Designing a minibinder against Pneumocystis Arp2/3 complex subunit 5

The target is actin-related protein 2/3 complex subunit 5 from Pneumocystis: MSFRQKQIDIYNNDRLKKEDLFEKEKRLPDEIREDISKRTPILLGMILQGKAVEALIQALINPPYGDVDDAKKRHMDTIFELLSSIKPNEIPNVIKTLNTEQQDVLMKYLYKGFTDPKSYNPAILLNWHEKLVKTAGYGCIVRSALTDMRTV

The starting design is a helical minibinder of 89 residues: NIENLISILFDLAIEIKEKLDDDDDDEEDEELFKKLLKALEQLLFAYQEVLDDPDLFRIFFGPEARKNYKEFKKRLKSFQKDYKKLERR

Co-folded model of the target and the binder:
Amino acid sequence: MSFRQKQIDIYNNDRLKKEDLFEKEKRLPDEIREDISKRTPILLGMILQGKAVEALIQALINPPYGDVDDAKKRHMDTIFELLSSIKPNEIPNVIKTLNTEQQDVLMKYLYKGFTDPKSYNPAILLNWHEKLVKTAGYGCIVRSALTDMRTV
Amino acid sequence: NIENLISILFDLAIEIKEKLDDDDDDEEDEELFKKLLKALEQLLFAYQEVLDDPDLFRIFFGPEARKNYKEFKKRLKSFQKDYKKLERR
């Protein structure tokens, strides 16, 4: 028995099974596009209503996995708007309300944002990243960047 | 792919370091550089943990990737060396 048994427990073994690698997106591309098209105006409208935190939580549920680059771009832009609208001092509390899956999805979007620093201000992304790692630990990095193969 | 992400964070860090070399009194860029180095360090640590855990390595890199284990470790060490150079502004 190795010392690494703790690491596996820390990382939440729900993704280490072989079947988790052959995932889960059952929706047709147009169904994903339709979902994102319907959600986008609702989520952006929630910012105007002062409900950006609630909107971010909803945006992190069932993201556009699959071959839908247009929907992925649209949702990435929506996510970044939400991240930008939340005051820095509220970020730790928002992260604590997210479940593990939502934290992993958030991390995927942060890492996606770094790929286009002209569109997505790295200062905002890094502030979220710092606080996300502090709350969710290194397991969130491992799952979002390595072991969960789905792309947002 | 974590190695692409590591490379992207290095590119960002290098760009900001060059701005600091031109104007080292910029507190916003200094703070940004420090947070970026921290994120990069955390990403490298996560990669190291996966490579050092035989169960995780077996699952994600498969039997064929085990033949190249030393190669992955060398690439990680190279990234870690580059990180130390970058940390020394």

The site is mostly helical and largely nonpolar. The binder's first helix lies along target residues Y111, F114, T115 and P117. Its second runs from the target's A123 and L126, past the acidic E130, to Y138, I141 and L146, while its third reaches the target's N-terminal stretch and T147. All structures and binding effects here come from computation rather than measurement. Each round mutates the best design so far, which we call the parent.

Round 1 makes L36E+L43Y, and in this variant predicted binding is far weaker than in the parent. Both positions are on helix 2, where L36 rests against target L126 and L43 grazes target Y111, I141 and A145. The variant cannot be placed reliably, so there are no new contacts to read. Burying a carboxylate and crowding in a tyrosine are both plausible costs.

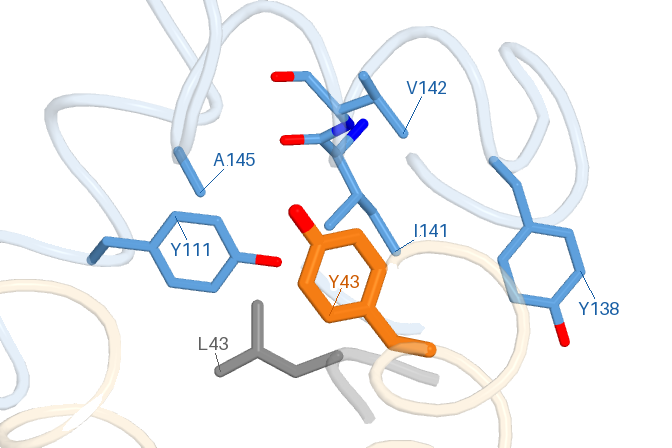
L43Y laid onto the parent's pose, with the old side chain gray, the new one orange, and target residues including Y111, I141 and A145 blue. In every panel, a dashed line is a polar contact in that particular model; the text follows the consensus of the predictions, so the two can differ.

The thing to know about L9R+F60L, in round 2, is that it greatly weakens the modelled interaction. In the parent, L9 on helix 1 meets target F114, and F60 on helix 3 meets target L16, L21 and T147. No dependable complex emerges, perhaps because arginine brings charge into a nonpolar contact while leucine covers less surface than the ring it replaces.

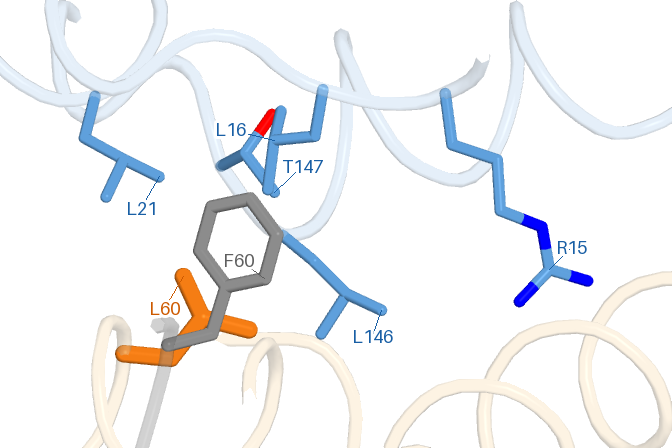
F60L with target L16, L21 and T147.

For K35E+Q42F in round 3, the model reports severely impaired binding. On helix 2, K35 lies across target L126 and forms a salt bridge with target E130. Glutamate keeps the packing but sets one acid beside another, a likely source of repulsion. F42 retains the glutamine's contacts with target V133 and Y138 and adds H129 and E130, though its bulk could also be part of the trouble.

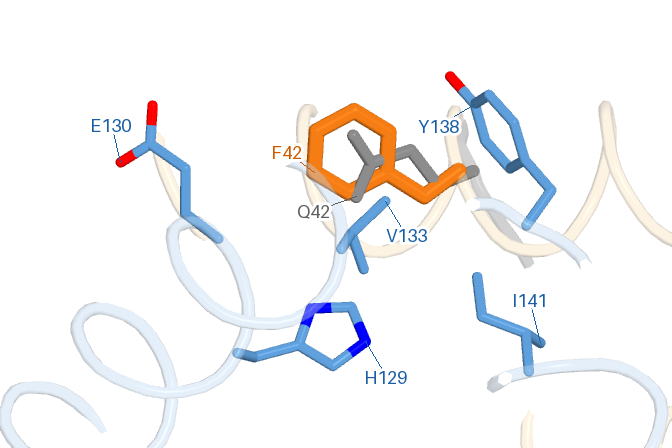
Q42F with target H129, E130, V133 and Y138.

With A39G+L43Y+F45Q in round 4, predicted binding falls sharply, and the binder has no well-defined position. In the parent, A39 brushes target L126 and H129, L43 sits near target Y111, and F45 leans on target Y138. Glycine may loosen helix 2, glutamine gives up an aromatic contact, and tyrosine may again be too large.

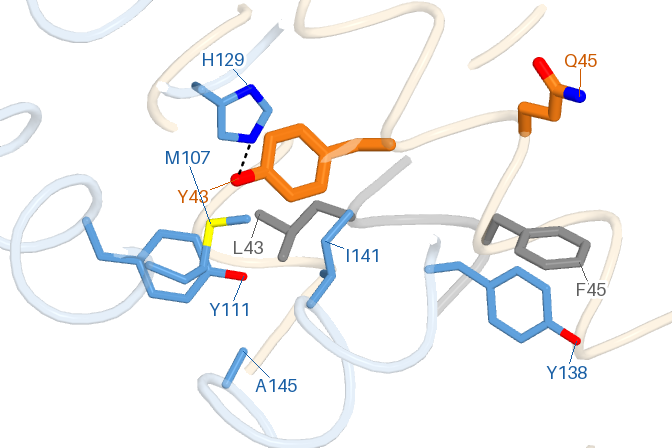
L43Y+F45Q with target Y111, Y138, I141 and A145.

Round 5 tries L9E+L36R+D53E, a variant expected to bind much more weakly than the parent. Again there is no trustworthy structure. D53E is a conservative change in a loop next to target R4, so I suspect the other two, which put charges where leucines cover target F114 and L126.

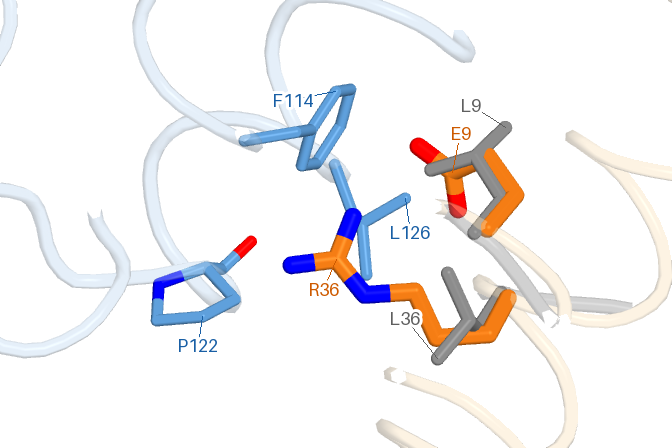
L9E+L36R laid onto the parent's pose, with target F114, P122 and L126.

The point about L5I+D29N+F45H, in round 6, is that it leaves the predicted interaction about where it was. On helix 1, I5 keeps the leucine's contact with target Y111 and adds A145. H45 still offers a ring to target Y138, and position 29 has no lasting contact either way. Binder I2 gains a backbone hydrogen bond to target A145, while binder I59 loses target L16. The starting design remains the parent.

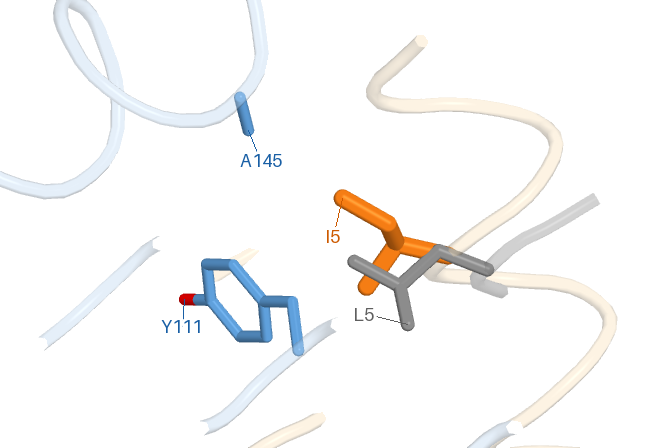
L5I with target Y111 and A145.

For K35R+E41S in round 7, the model reports improved binding. R35 preserves the packing on target L126 and the salt bridge to E130, and adds a hydrogen bond to N127, as a guanidinium with its several donors readily can. Position 41, also on helix 2, makes no steady contact before or after, but removing an acid could favor the approach to target E130. Either mutation may be responsible, and both are carried forward.

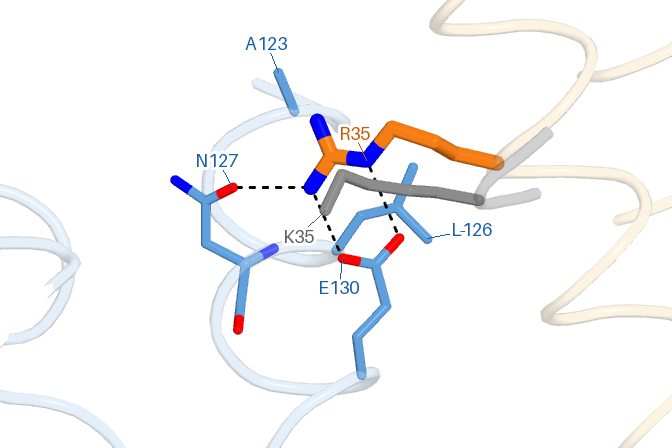
K35R with target A123, L126, N127 and E130.

With I2Y+L36W+F60G in round 8, computed binding weakens. At the start of helix 1, Y2 keeps target L146 but loses the isoleucine's packing and backbone hydrogen bond with A145. W36 leaves target L126 for F114 and P122. F60, which in this parent touches target Q7 and T147, becomes a glycine with no stable contact. The whole binder shifts, so the cost is hard to apportion.

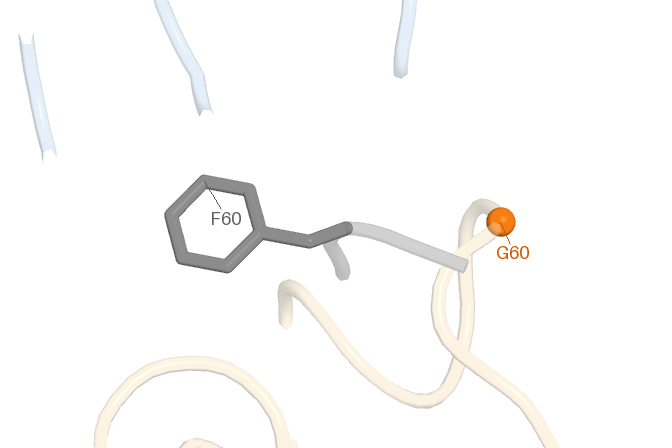
F60G, with the parent laid onto the variant's pose and no target residue near enough to draw.

Round 9 makes L12M+A39N+D53Q, and here the modelled association is far weaker than the parent's. M12 on helix 1 adds target P122 to F114 and P117. N39 presses on target F114, L126 and H129 and hydrogen bonds to the histidine, where alanine hardly made contact. Q53 trades a salt bridge with target R4 for packing on target Y11. Meanwhile binder L5, I8 and L32 each lose a contact, so the larger residue at 39 may be wedging the surfaces apart.

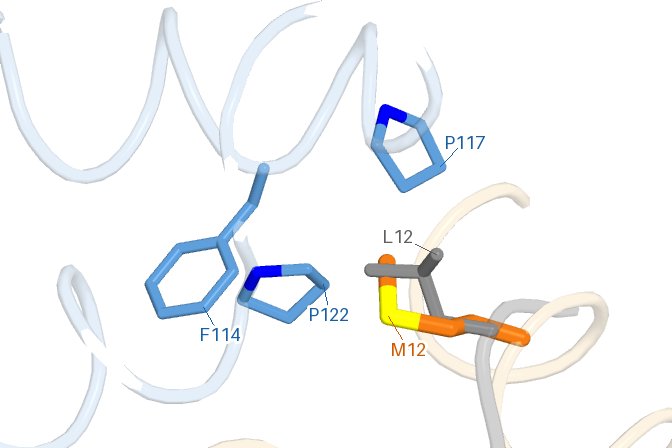
L12M with target F114, P117 and P122.

What matters about L12I+Q42L+F61V, in round 10, is that it leaves predicted binding essentially unchanged. L42 meets target V133 and Y138 just as glutamine does, suggesting that the amide is dispensable. I12 keeps target P117 but loses F114, and V61, in the loop after helix 3, loses target L146. The binder shifts, bringing its L43 against target Y111 and its I59 against target T147, which may compensate. None of these mutations is kept.

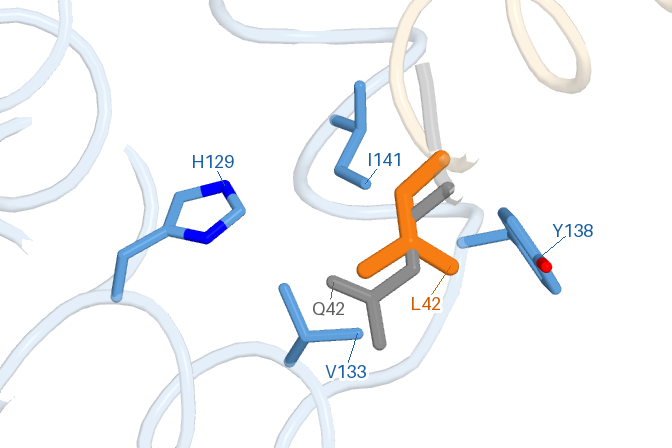
Q42L with target H129, V133, Y138 and I141.

For L5I+R35K+I59R in round 11, the prediction is improved binding. The mutated residues' own contacts do not explain it: I5 touches target Y111 and A145 as L5 does in the parent, K35 keeps target L126 and E130 but gives up N127, and position 59 on helix 3 has no steady partner before or after. The binder does settle differently, however. Its L32 regains target L126 and its K38 forms a salt bridge with target E130, which may account for the gain. This variant becomes the parent, with S41 retained.

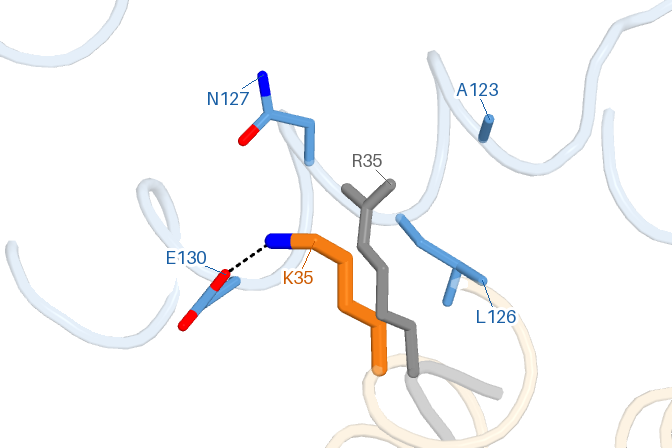
R35K with target A123, L126, N127 and E130.

With I8R+L36Y+F60H in round 12, predicted binding drops steeply. On helix 1, I8 covers target F114 and T115, whereas arginine keeps only T115. Y36 stays on target L126 and reaches P122, which binder L32 loses. F60, now nestled against target L146, T147 and M149, becomes a histidine that holds only T147. Nonpolar packing thus thins in two separate places.

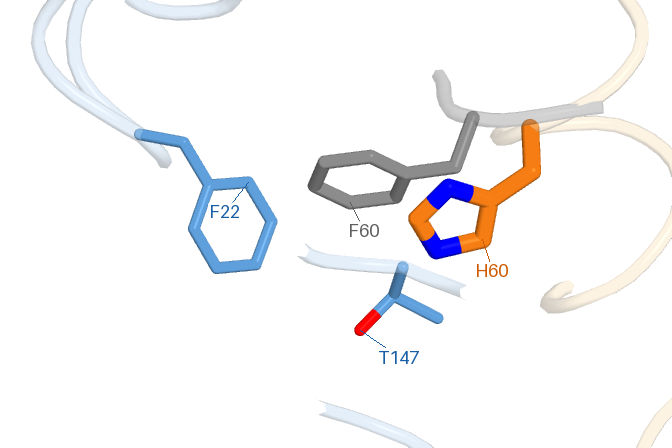
F60H, with the parent laid onto the variant's pose, and target F22 and T147.

Round 13 makes L36Y+F60H alone, and this variant is expected to bind more weakly than the parent. Y36 still meets target L126, but H60 loses target L146 and M149 and only skims T147. The setback is smaller than in round 12, and the sole difference is I8R. The arginine therefore carries its own cost in this background, probably through the lost contact with target F114.

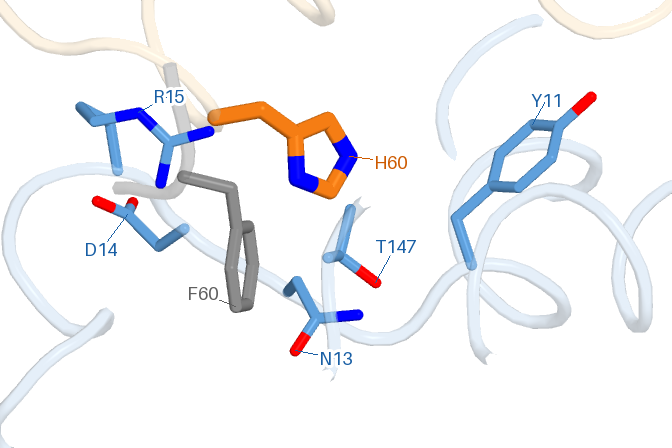
F60H, with the parent laid onto the variant's pose, and target Y11, R15 and T147.

The thing to know about Q42D+F45H+E64D, in round 14, is that it weakens the computed interaction. D42 retains target V133 and Y138, H45 retains Y138, and position 64 on helix 4 stays out of steady contact. But the binder moves, and its K38 loses the salt bridge to target E130. Since F45H was tolerated in round 6, I suspect the aspartate at 42, a charge on a mostly nonpolar patch near that acid.

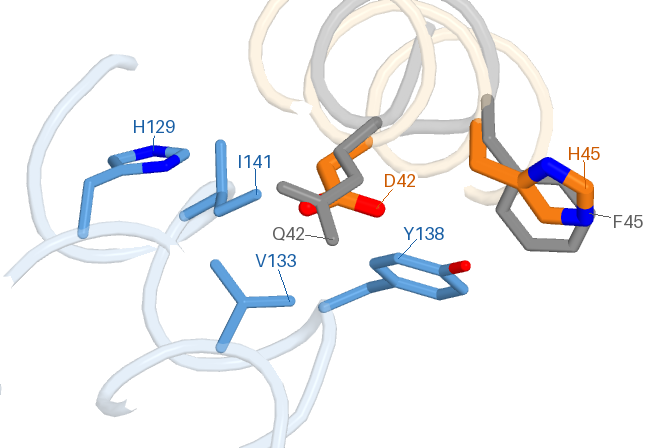
Q42D+F45H with target H129, V133, Y138 and I141.

For N1Y+A39E+F61Y in round 15, the model gives badly impaired binding and no reliable arrangement of the complex. In the parent, N1 grazes target A145, A39 lies close to target L126 and H129, and F61 rests on target L146. A long, charged side chain in the alanine's place is the likeliest problem, in keeping with round 9, although the tyrosines cannot be cleared.

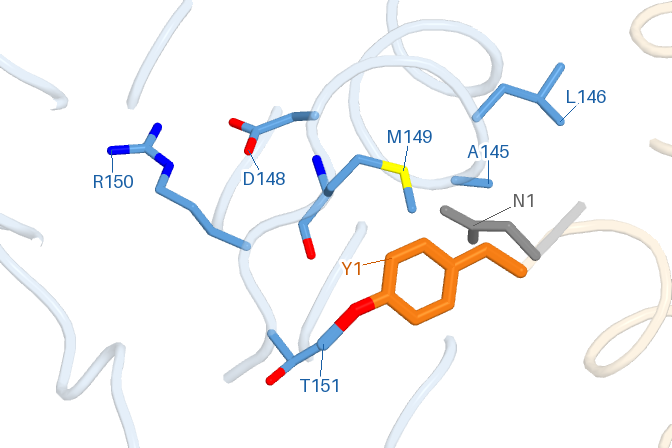
N1Y with target A145, L146, D148 and M149.

With I8R+L36Y+F45H in round 16, modelled binding weakens greatly. The binder shifts, though Y36 and H45 keep their predecessors' partners, target L126 and Y138. R8 again holds target T115 and lets go of F114, which fits the penalty seen between rounds 12 and 13.

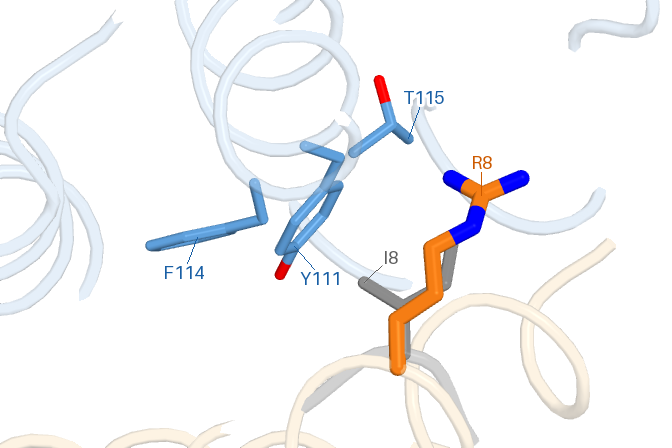
I8R with target Y111, F114 and T115.

Round 17 tries K35R+A46E+L56V, a variant whose predicted binding is much weaker than the parent's. R35 recovers the hydrogen bond to target N127, and V56 on helix 3 swaps a glancing contact with target T147 for one with L146. Where A46 sits against target I141, glutamate also reaches Y138 and hydrogen bonds to its backbone, while binder I2 loses its hold on target A145. K35R was part of a gain earlier, so the bulk and buried charge of E46 are the more probable cause.

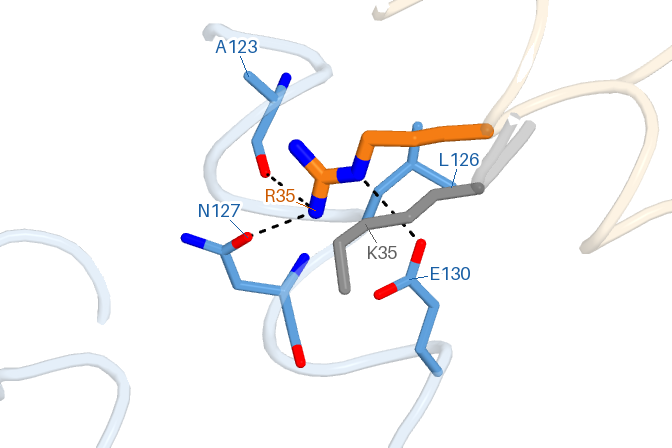
K35R with target A123, L126, N127 and E130.

The best design overall is the one from round 11. It differs from the start by L5I+E41S+I59R, position 35 having returned to lysine, and it is predicted to bind better, with a confidently modelled interface.

Its sequence is: NIENIISILFDLAIEIKEKLDDDDDDEEDEELFKKLLKALSQLLFAYQEVLDDPDLFRRFFGPEARKNYKEFKKRLKSFQKDYKKLERR

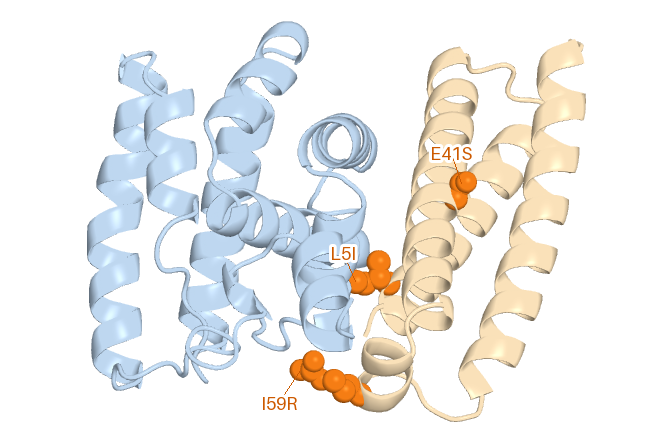
The whole final complex, with the target pale blue, the binder pale orange, and the side chains of L5I+E41S+I59R as orange spheres.

The predictions favor a binder with a broad nonpolar face and positive charge beside target E130. On helix 1, that means aliphatic residues at 2, 5, 8, 9 and 12, covering target A145, Y111, F114 and P117, with a backbone hydrogen bond from position 2 to A145. On helix 2, they favor leucines at 32 and 36 against target L126, another at 43 against Y111 and I141, and valine at 50 against V142 and L146. Lysine or arginine at 35 and lysine at 38 pair with target E130. Glutamine or leucine serves at 42, and a ring at 45, both against target Y138, while alanine appears to suit 39 and 46. Phenylalanines at 60 and 61 cover the patch around target L146, though 61 seems more forgiving.

The clearest thing to avoid is arginine at 8. The other warnings rest on combined mutations and are less certain: acids at 35 or 42, charges at 9 or 36, large aromatics at 36 or 43, longer polar side chains at 39 or 46, and smaller residues at 60. A new hydrogen bond is no guarantee of better predicted binding, since those made from positions 39 and 46 both come in variants that lose packing elsewhere and fare far worse.